The target is a YCII-related domain-containing protein from Micrococcales.

Target sequence: MIVVECAFTDHPSRLELRPRHRELLAELKEEGVLVDAGPFPDGTGSICVFSADQERVDEALAADPYFSCEGVRVVAVRQVDALFGT

Starting antibody Fv, with VH and VL each numbered sequentially: VH: EVQLVESGGGLMRPGGSLKLSCAASGFNFNAFYLSWVRQTPEKRLEWVAYIFQLTGSLYYADTEKGRFTISRDNAKNTLYLQLSSLKIEDTAMYYCVRLSRNEVIGTYWGQGTSVTVSS VL: DIKMTQSPSSMYASLGERVTFTCKASQDIKNYLSWFQQRPGKSPKTLIYRTSNLQDGVPSRFSGSGSGQDYSLTISSLEYEDMGVYFCLQNYRTKATFGGGTKLELK

Every structure and effect reported here comes from a computational prediction of the interface, not from a measurement.

## Round 1: VH 52, VL 32 and VL 94

VH Phe52→Asn/VL Tyr32→Phe/VL Thr94→Ser left predicted affinity about where it started, so the starting design remained the template. In CDR-H2, VH Phe52 had lain against target Asp58, Leu61 and Ala62, whereas the smaller Asn reached only Asp58. VL Phe32 lost the tyrosine's contact with target Ala63, and VL Ser94 held on to target Glu55 but let go of Glu59.

New hydrogen bonds may have compensated, one from the VH Ala31 backbone to target Ser68 and another from VH Asn102 to the target Ala62 backbone. Two close approaches between binder and target arginines also disappeared.

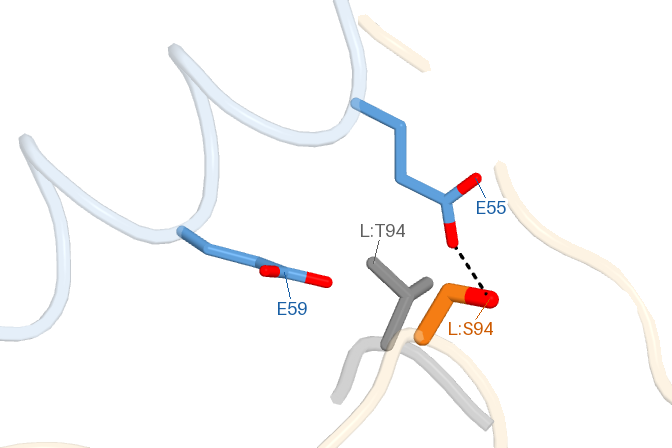
VL Thr94→Ser beside target Glu55 and Glu59, with the old side chain in gray, the new one in orange and target residues in blue. In every panel, a dashed line is a polar contact in that particular model; only those that persist from model to model count as bonds in the text.

## Round 2: VH 33, VH 57 and VL 93

With VH Tyr33→Lys/VH Ser57→Lys/VL Arg93→Val, the predicted effect was strongly negative. The variant could not be placed reliably on the target, so only the old contacts offer clues. VH Tyr33 had grazed target Ala62, VH Ser57 had hydrogen-bonded to target Asp58, and VL Arg93 had formed a salt bridge with target Glu59. Lysine might seem a natural partner for Asp58, but it may be too long for a spot that suited serine. The three mutations could not be judged separately.

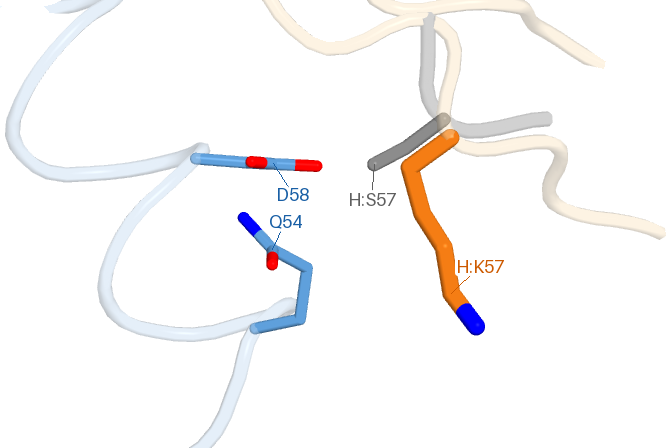
VH Ser57→Lys, shown with target Gln54 and Asp58.

## Round 3: VH 102 and 103

VH Asn102→Met/VH Glu103→Trp made a far poorer predicted binder. In the template's CDR-H3, Asn102 rested on target Ala63 and Pro65, and Glu103 paired with target Arg20. Met102 found no stable partner, while Trp103 only brushed Ala63. The binder shifted, gaining a contact with target Ser68 but losing others at Ala62, Ala63 and Pro65. Greasier side chains probably could not repay the lost salt bridge and the disturbed fit of the loop.

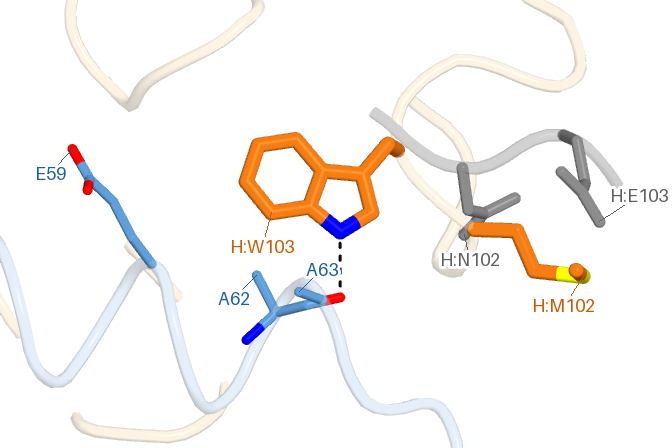
VH Asn102→Met/VH Glu103→Trp with target Glu59, Ala62 and Ala63, the old binder laid onto the new pose.

## Round 4: VH 101

VH Arg101→Glu scored level with the template. The arginine had touched target Glu59 and Ala62 and hydrogen-bonded to the Glu59 backbone, and glutamate kept only the Ala62 contact. Neighbouring CDR-H3 contacts loosened, including the salt bridge to target Arg20, but VL Arg93 gained a salt bridge to target Glu31 and more packing. That trade may explain why reversing a charge mattered so little.

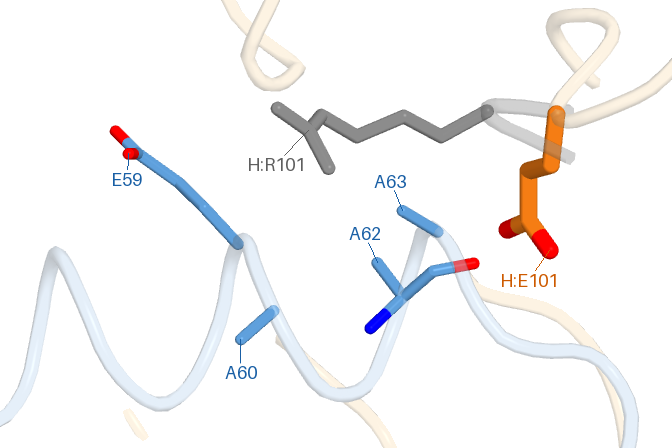
VH Arg101→Glu near target Glu59, Ala60, Ala62 and Ala63.

## Round 5: VH 52 and 54

Predicted affinity was much lower for VH Phe52→Asp/VH Leu54→Met, and no dependable complex emerged. Both original residues made nonpolar contacts, Phe52 with the target helix around Leu61 and Leu54 with target Phe67 and Val74. Methionine is a fairly mild substitute for leucine. Aspartate, however, would put a negative charge beside target Asp58, making it the likelier, though unproven, culprit.

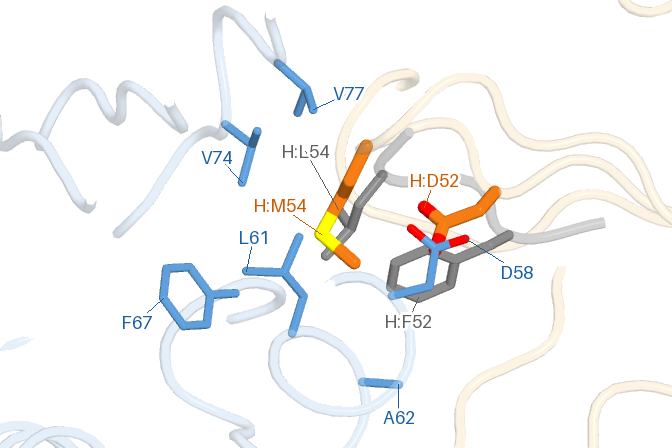
VH Leu54→Met/VH Phe52→Asp among target Asp58, Leu61, Ala62, Phe67, Val74 and Val77.

## Round 6: VH 52 and 101

The VH Phe52→Ile/VH Arg101→Val variant was predicted to bind more weakly. Ile52 kept target Asp58 but lost Leu61 and Ala62, and Val101 kept target Ala62 but lost Glu59. VL Tyr32 also came away from target Ala63, while a few contacts formed elsewhere. Similar losses had been tolerated separately in rounds 1 and 4, so thinning the contacts on this helix at both positions may have been too much.

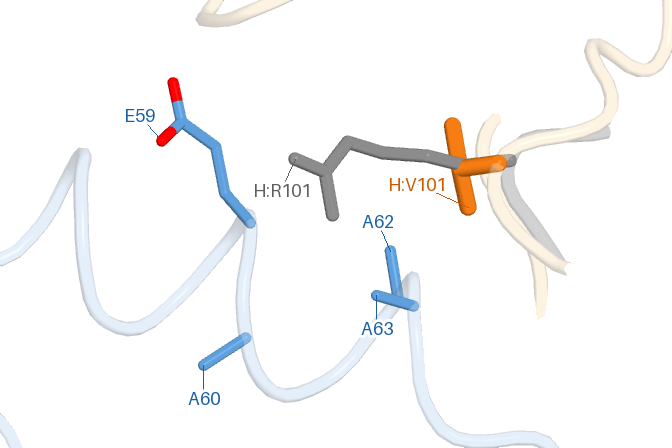
VH Arg101→Val near target Glu59, Ala60, Ala62 and Ala63.

## Round 7: VH 59, VH 104 and VL 94

VH Tyr59→Trp/VH Val104→Asn/VL Thr94→Phe had an essentially neutral predicted effect. Like the tyrosine, VH Trp59 hydrogen-bonded to target Asp58 and touched Glu55, and it now reached Gln54. VL Phe94 gave up threonine's side-chain hydrogen bonds but spread over target Asp58, Glu59 and Ala62, keeping the backbone hydrogen bond to Glu59. Meanwhile, VH Asn104 lost valine's contact with target Pro65, and the binder slipped off Ala63. The new aromatic packing plausibly balanced those losses.

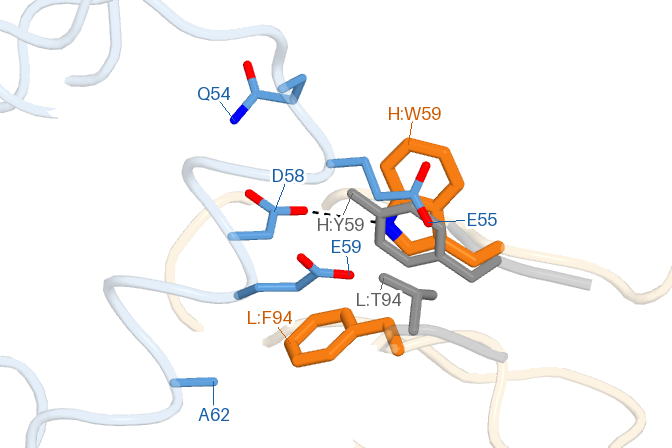
VL Thr94→Phe/VH Tyr59→Trp with target Gln54, Glu55, Asp58, Glu59 and Ala62.

## Round 8: VH 52 and 105

VH Phe52→Arg/VH Ile105→Trp scored far below the template. Its position on the target was too uncertain for contacts to be read. Arginine could in principle pair with target Asp58, but it would also bring a charge onto Leu61 and Ala62, which the phenyl ring had covered. VH Ile105 had only skimmed target Ser68, and a bulky tryptophan there may have caused trouble of its own.

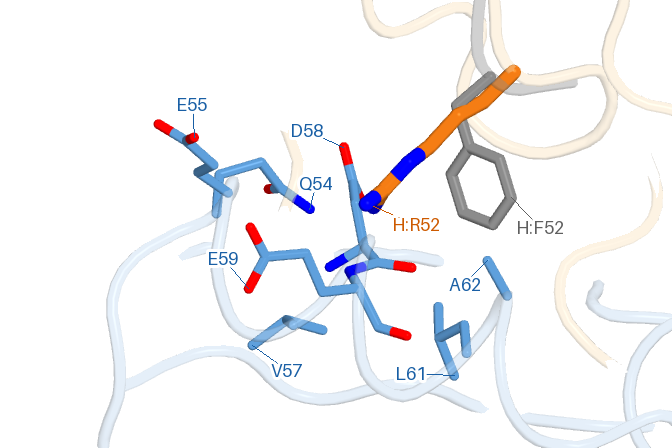
VH Phe52→Arg laid onto the earlier design's pose, with target residues including Asp58, Leu61 and Ala62.

## Round 9: VH 103

Predicted affinity hardly moved with VH Glu103→Asp. Although one methylene shorter, aspartate still formed the salt bridge with target Arg20. Either acid appeared able to do this job.

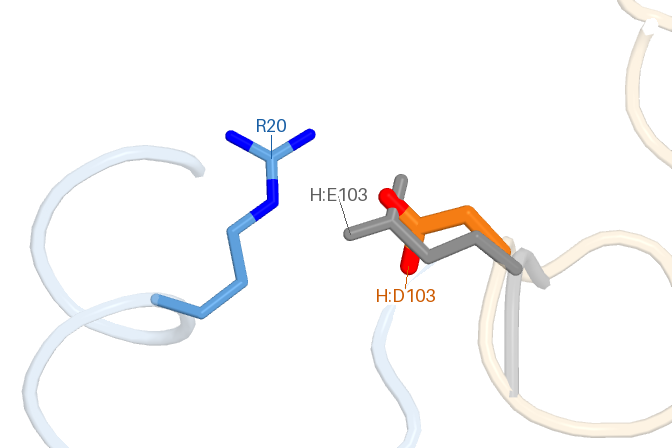
VH Glu103→Asp facing target Arg20.

## Round 10: VH 57, VH 105 and VL 93

The predicted effect of VH Ser57→Ala/VH Ile105→Leu/VL Arg93→Gly was negative. Without a hydroxyl, VH Ala57 could not hydrogen-bond to target Asp58, and VH Leu105 lost a faint contact with target Ser68. VL Gly93 removed an awkward positive charge near target Arg56, but also the salt bridge to Glu59, and neighbouring VL Thr94 lost a hydrogen bond to that same glutamate. Stripping partners from two target acids probably outweighed any relief from repulsion.

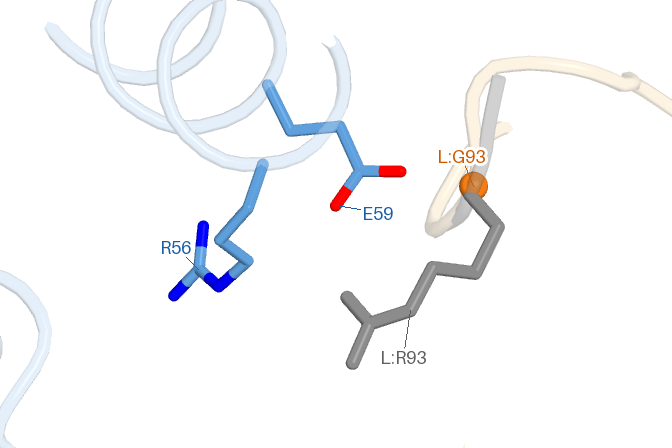
VL Arg93→Gly beside target Arg56 and Glu59.

## Round 11: VH 31 and 103

VH Ala31→Tyr/VH Glu103→Asp was predicted to bind about as tightly as the template. Asp103 again paired with target Arg20. In CDR-H1, Tyr31 settled against target Ser68, which alanine had hardly reached. Since the aspartate was neutral alone, this extra contact seemed to add little.

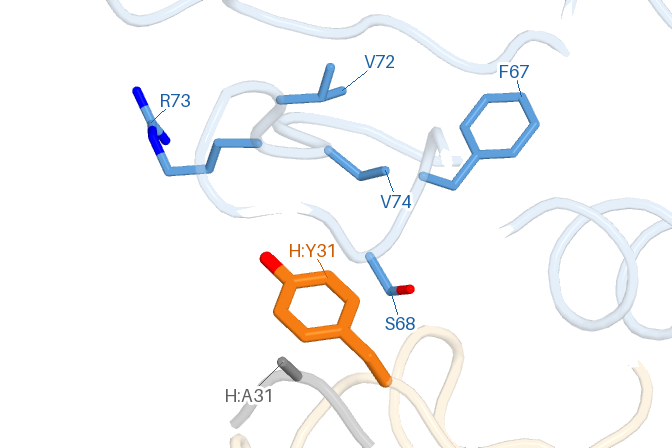
VH Ala31→Tyr with target Phe67, Ser68, Val72, Arg73 and Val74.

## Round 12: VH 52

VH Phe52→Tyr was neither a better nor a poorer predicted binder. The ring preserved the packing on target Asp58, Leu61 and Ala62, and its hydroxyl added a hydrogen bond to the Ala62 backbone. Such a bond can do little more than replace one made with water, which may be why it brought no clear gain.

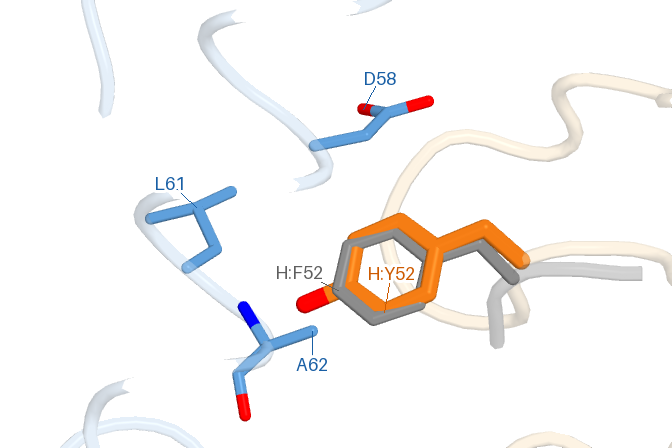
VH Phe52→Tyr against target Asp58, Leu61 and Ala62.

## Round 13: VH 52 and 59

For VH Phe52→Arg/VH Tyr59→His, predicted affinity was far lower, with no credible bound arrangement. The mutations replaced the ring over target Leu61 and Ala62 along with the tyrosine that touched target Glu55 and hydrogen-bonded to Asp58. All three variants with a charge at VH 52 had now fared very badly. That suggests the site rejects either sign, although each variant carried a second mutation.

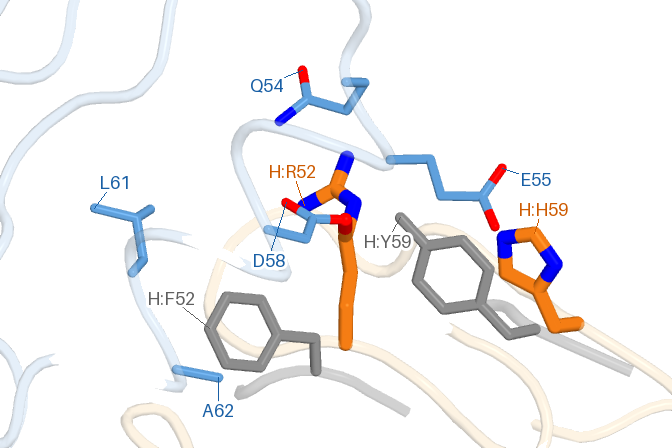
VH Phe52→Arg/VH Tyr59→His with target Gln54, Glu55, Asp58, Leu61 and Ala62.

## Round 14: VH 53 and VL 94

VH Gln53→His/VL Thr94→Val was predicted to bind more tightly and became the new template. VH Gln53 had made no lasting contact, whereas histidine just reached target Ser68, which also gained a hydrogen bond from the VH Ala31 backbone. In CDR-L3, Val94 packed against target Glu55 and Glu59 and retained the backbone hydrogen bond to Glu59.

Valine has nearly threonine's shape but no hydroxyl. Together with round 7, this suggested that the side-chain hydrogen bonds at VL 94 were dispensable. Neither mutation was tested alone, so the credit belongs to the pair.

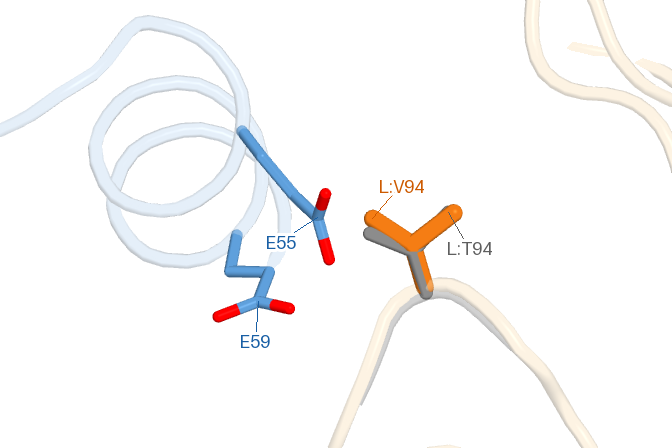
VL Thr94→Val beside target Glu55 and Glu59.

## Round 15: VH 33

VH Tyr33→Ser scored above the new template and was carried forward. The tyrosine had only grazed target Ala62, and serine made no steady contact at all. Elsewhere, VH His53 formed a hydrogen bond to target Ser68, replacing the one from VH Ala31. The benefit was probably indirect, with removal of the large ring perhaps letting the neighbouring loops settle.

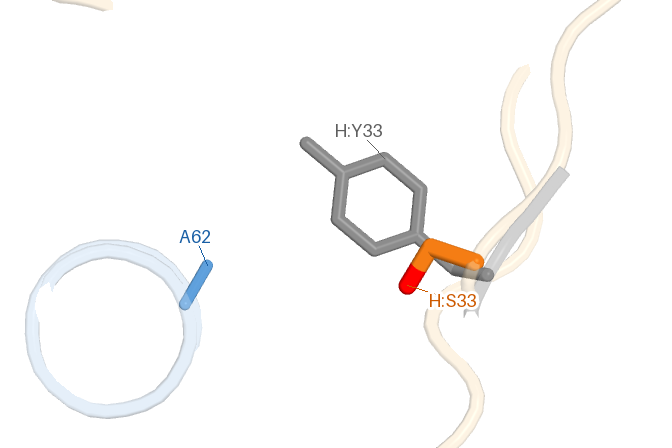
VH Tyr33→Ser, shown with target Ala62.

## Round 16: VH 105, VH 106 and VL 32

With VH Ile105→Thr/VH Gly106→Lys/VL Tyr32→Ile, predicted affinity was higher, and all three mutations were kept. Neither VH position held the target before or after. VL Ile32 lost the tyrosine's contact with target Ala63, and VH Arg101 lost its packing and hydrogen bond with target Glu59. The contacts do not explain this gain.

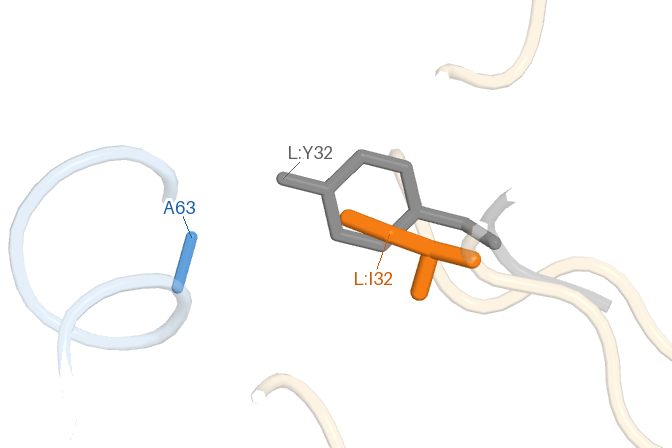
VL Tyr32→Ile, shown with target Ala63.

## The resulting design

The best design combined VH Tyr33→Ser/Gln53→His/Ile105→Thr/Gly106→Lys with VL Tyr32→Ile/Thr94→Val. It was a far better predicted binder than the start, with a confidently modelled interface.

Final sequence: VH: EVQLVESGGGLMRPGGSLKLSCAASGFNFNAFSLSWVRQTPEKRLEWVAYIFHLTGSLYYADTEKGRFTISRDNAKNTLYLQLSSLKIEDTAMYYCVRLSRNEVTKTYWGQGTSVTVSS VL: DIKMTQSPSSMYASLGERVTFTCKASQDIKNILSWFQQRPGKSPKTLIYRTSNLQDGVPSRFSGSGSGQDYSLTISSLEYEDMGVYFCLQNYRVKATFGGGTKLELK

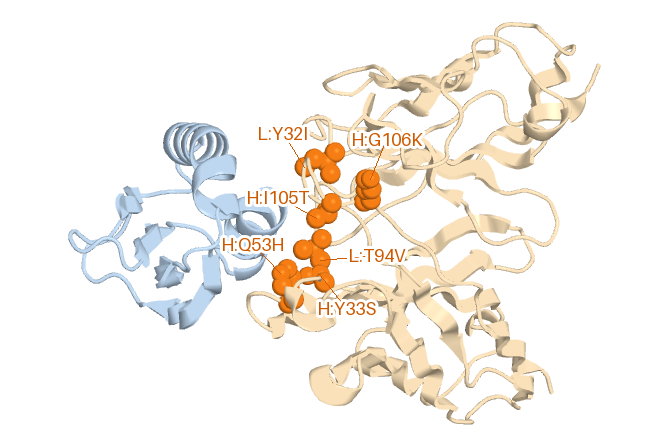
The whole final complex, with the target in pale blue, the binder in pale orange and side chains that differ from the start as orange spheres.

## What this target wants

The predictions favor a binder centred on the target helix from Glu55 to Ala63, with CDR-H2 carrying much of the interface. VH 52 suits Phe or Tyr over target Leu61 and Ala62, and VH Leu54 covers target Phe67 and Val74. Target Asp58 takes hydrogen bonds from VH Thr55, Ser57 and Tyr59, with Trp a plausible alternative at VH 59.

Around that core, the favored arrangement has Glu or Asp at VH 103 facing target Arg20, VH Asn102 and Val104 on target Pro65, and VL Arg93 paired with target Glu59. It also includes Val at VL 94 against the two target glutamates, His at VH 53 reaching target Ser68, and a small Ser at VH 33.

The predictions argue against a charge at VH 52, bulky nonpolar residues at VH 102 and 103 together, and removing partners of target Asp58 and Glu59 at the same time. These warnings rest on combined mutations, so the share of each substitution remains uncertain.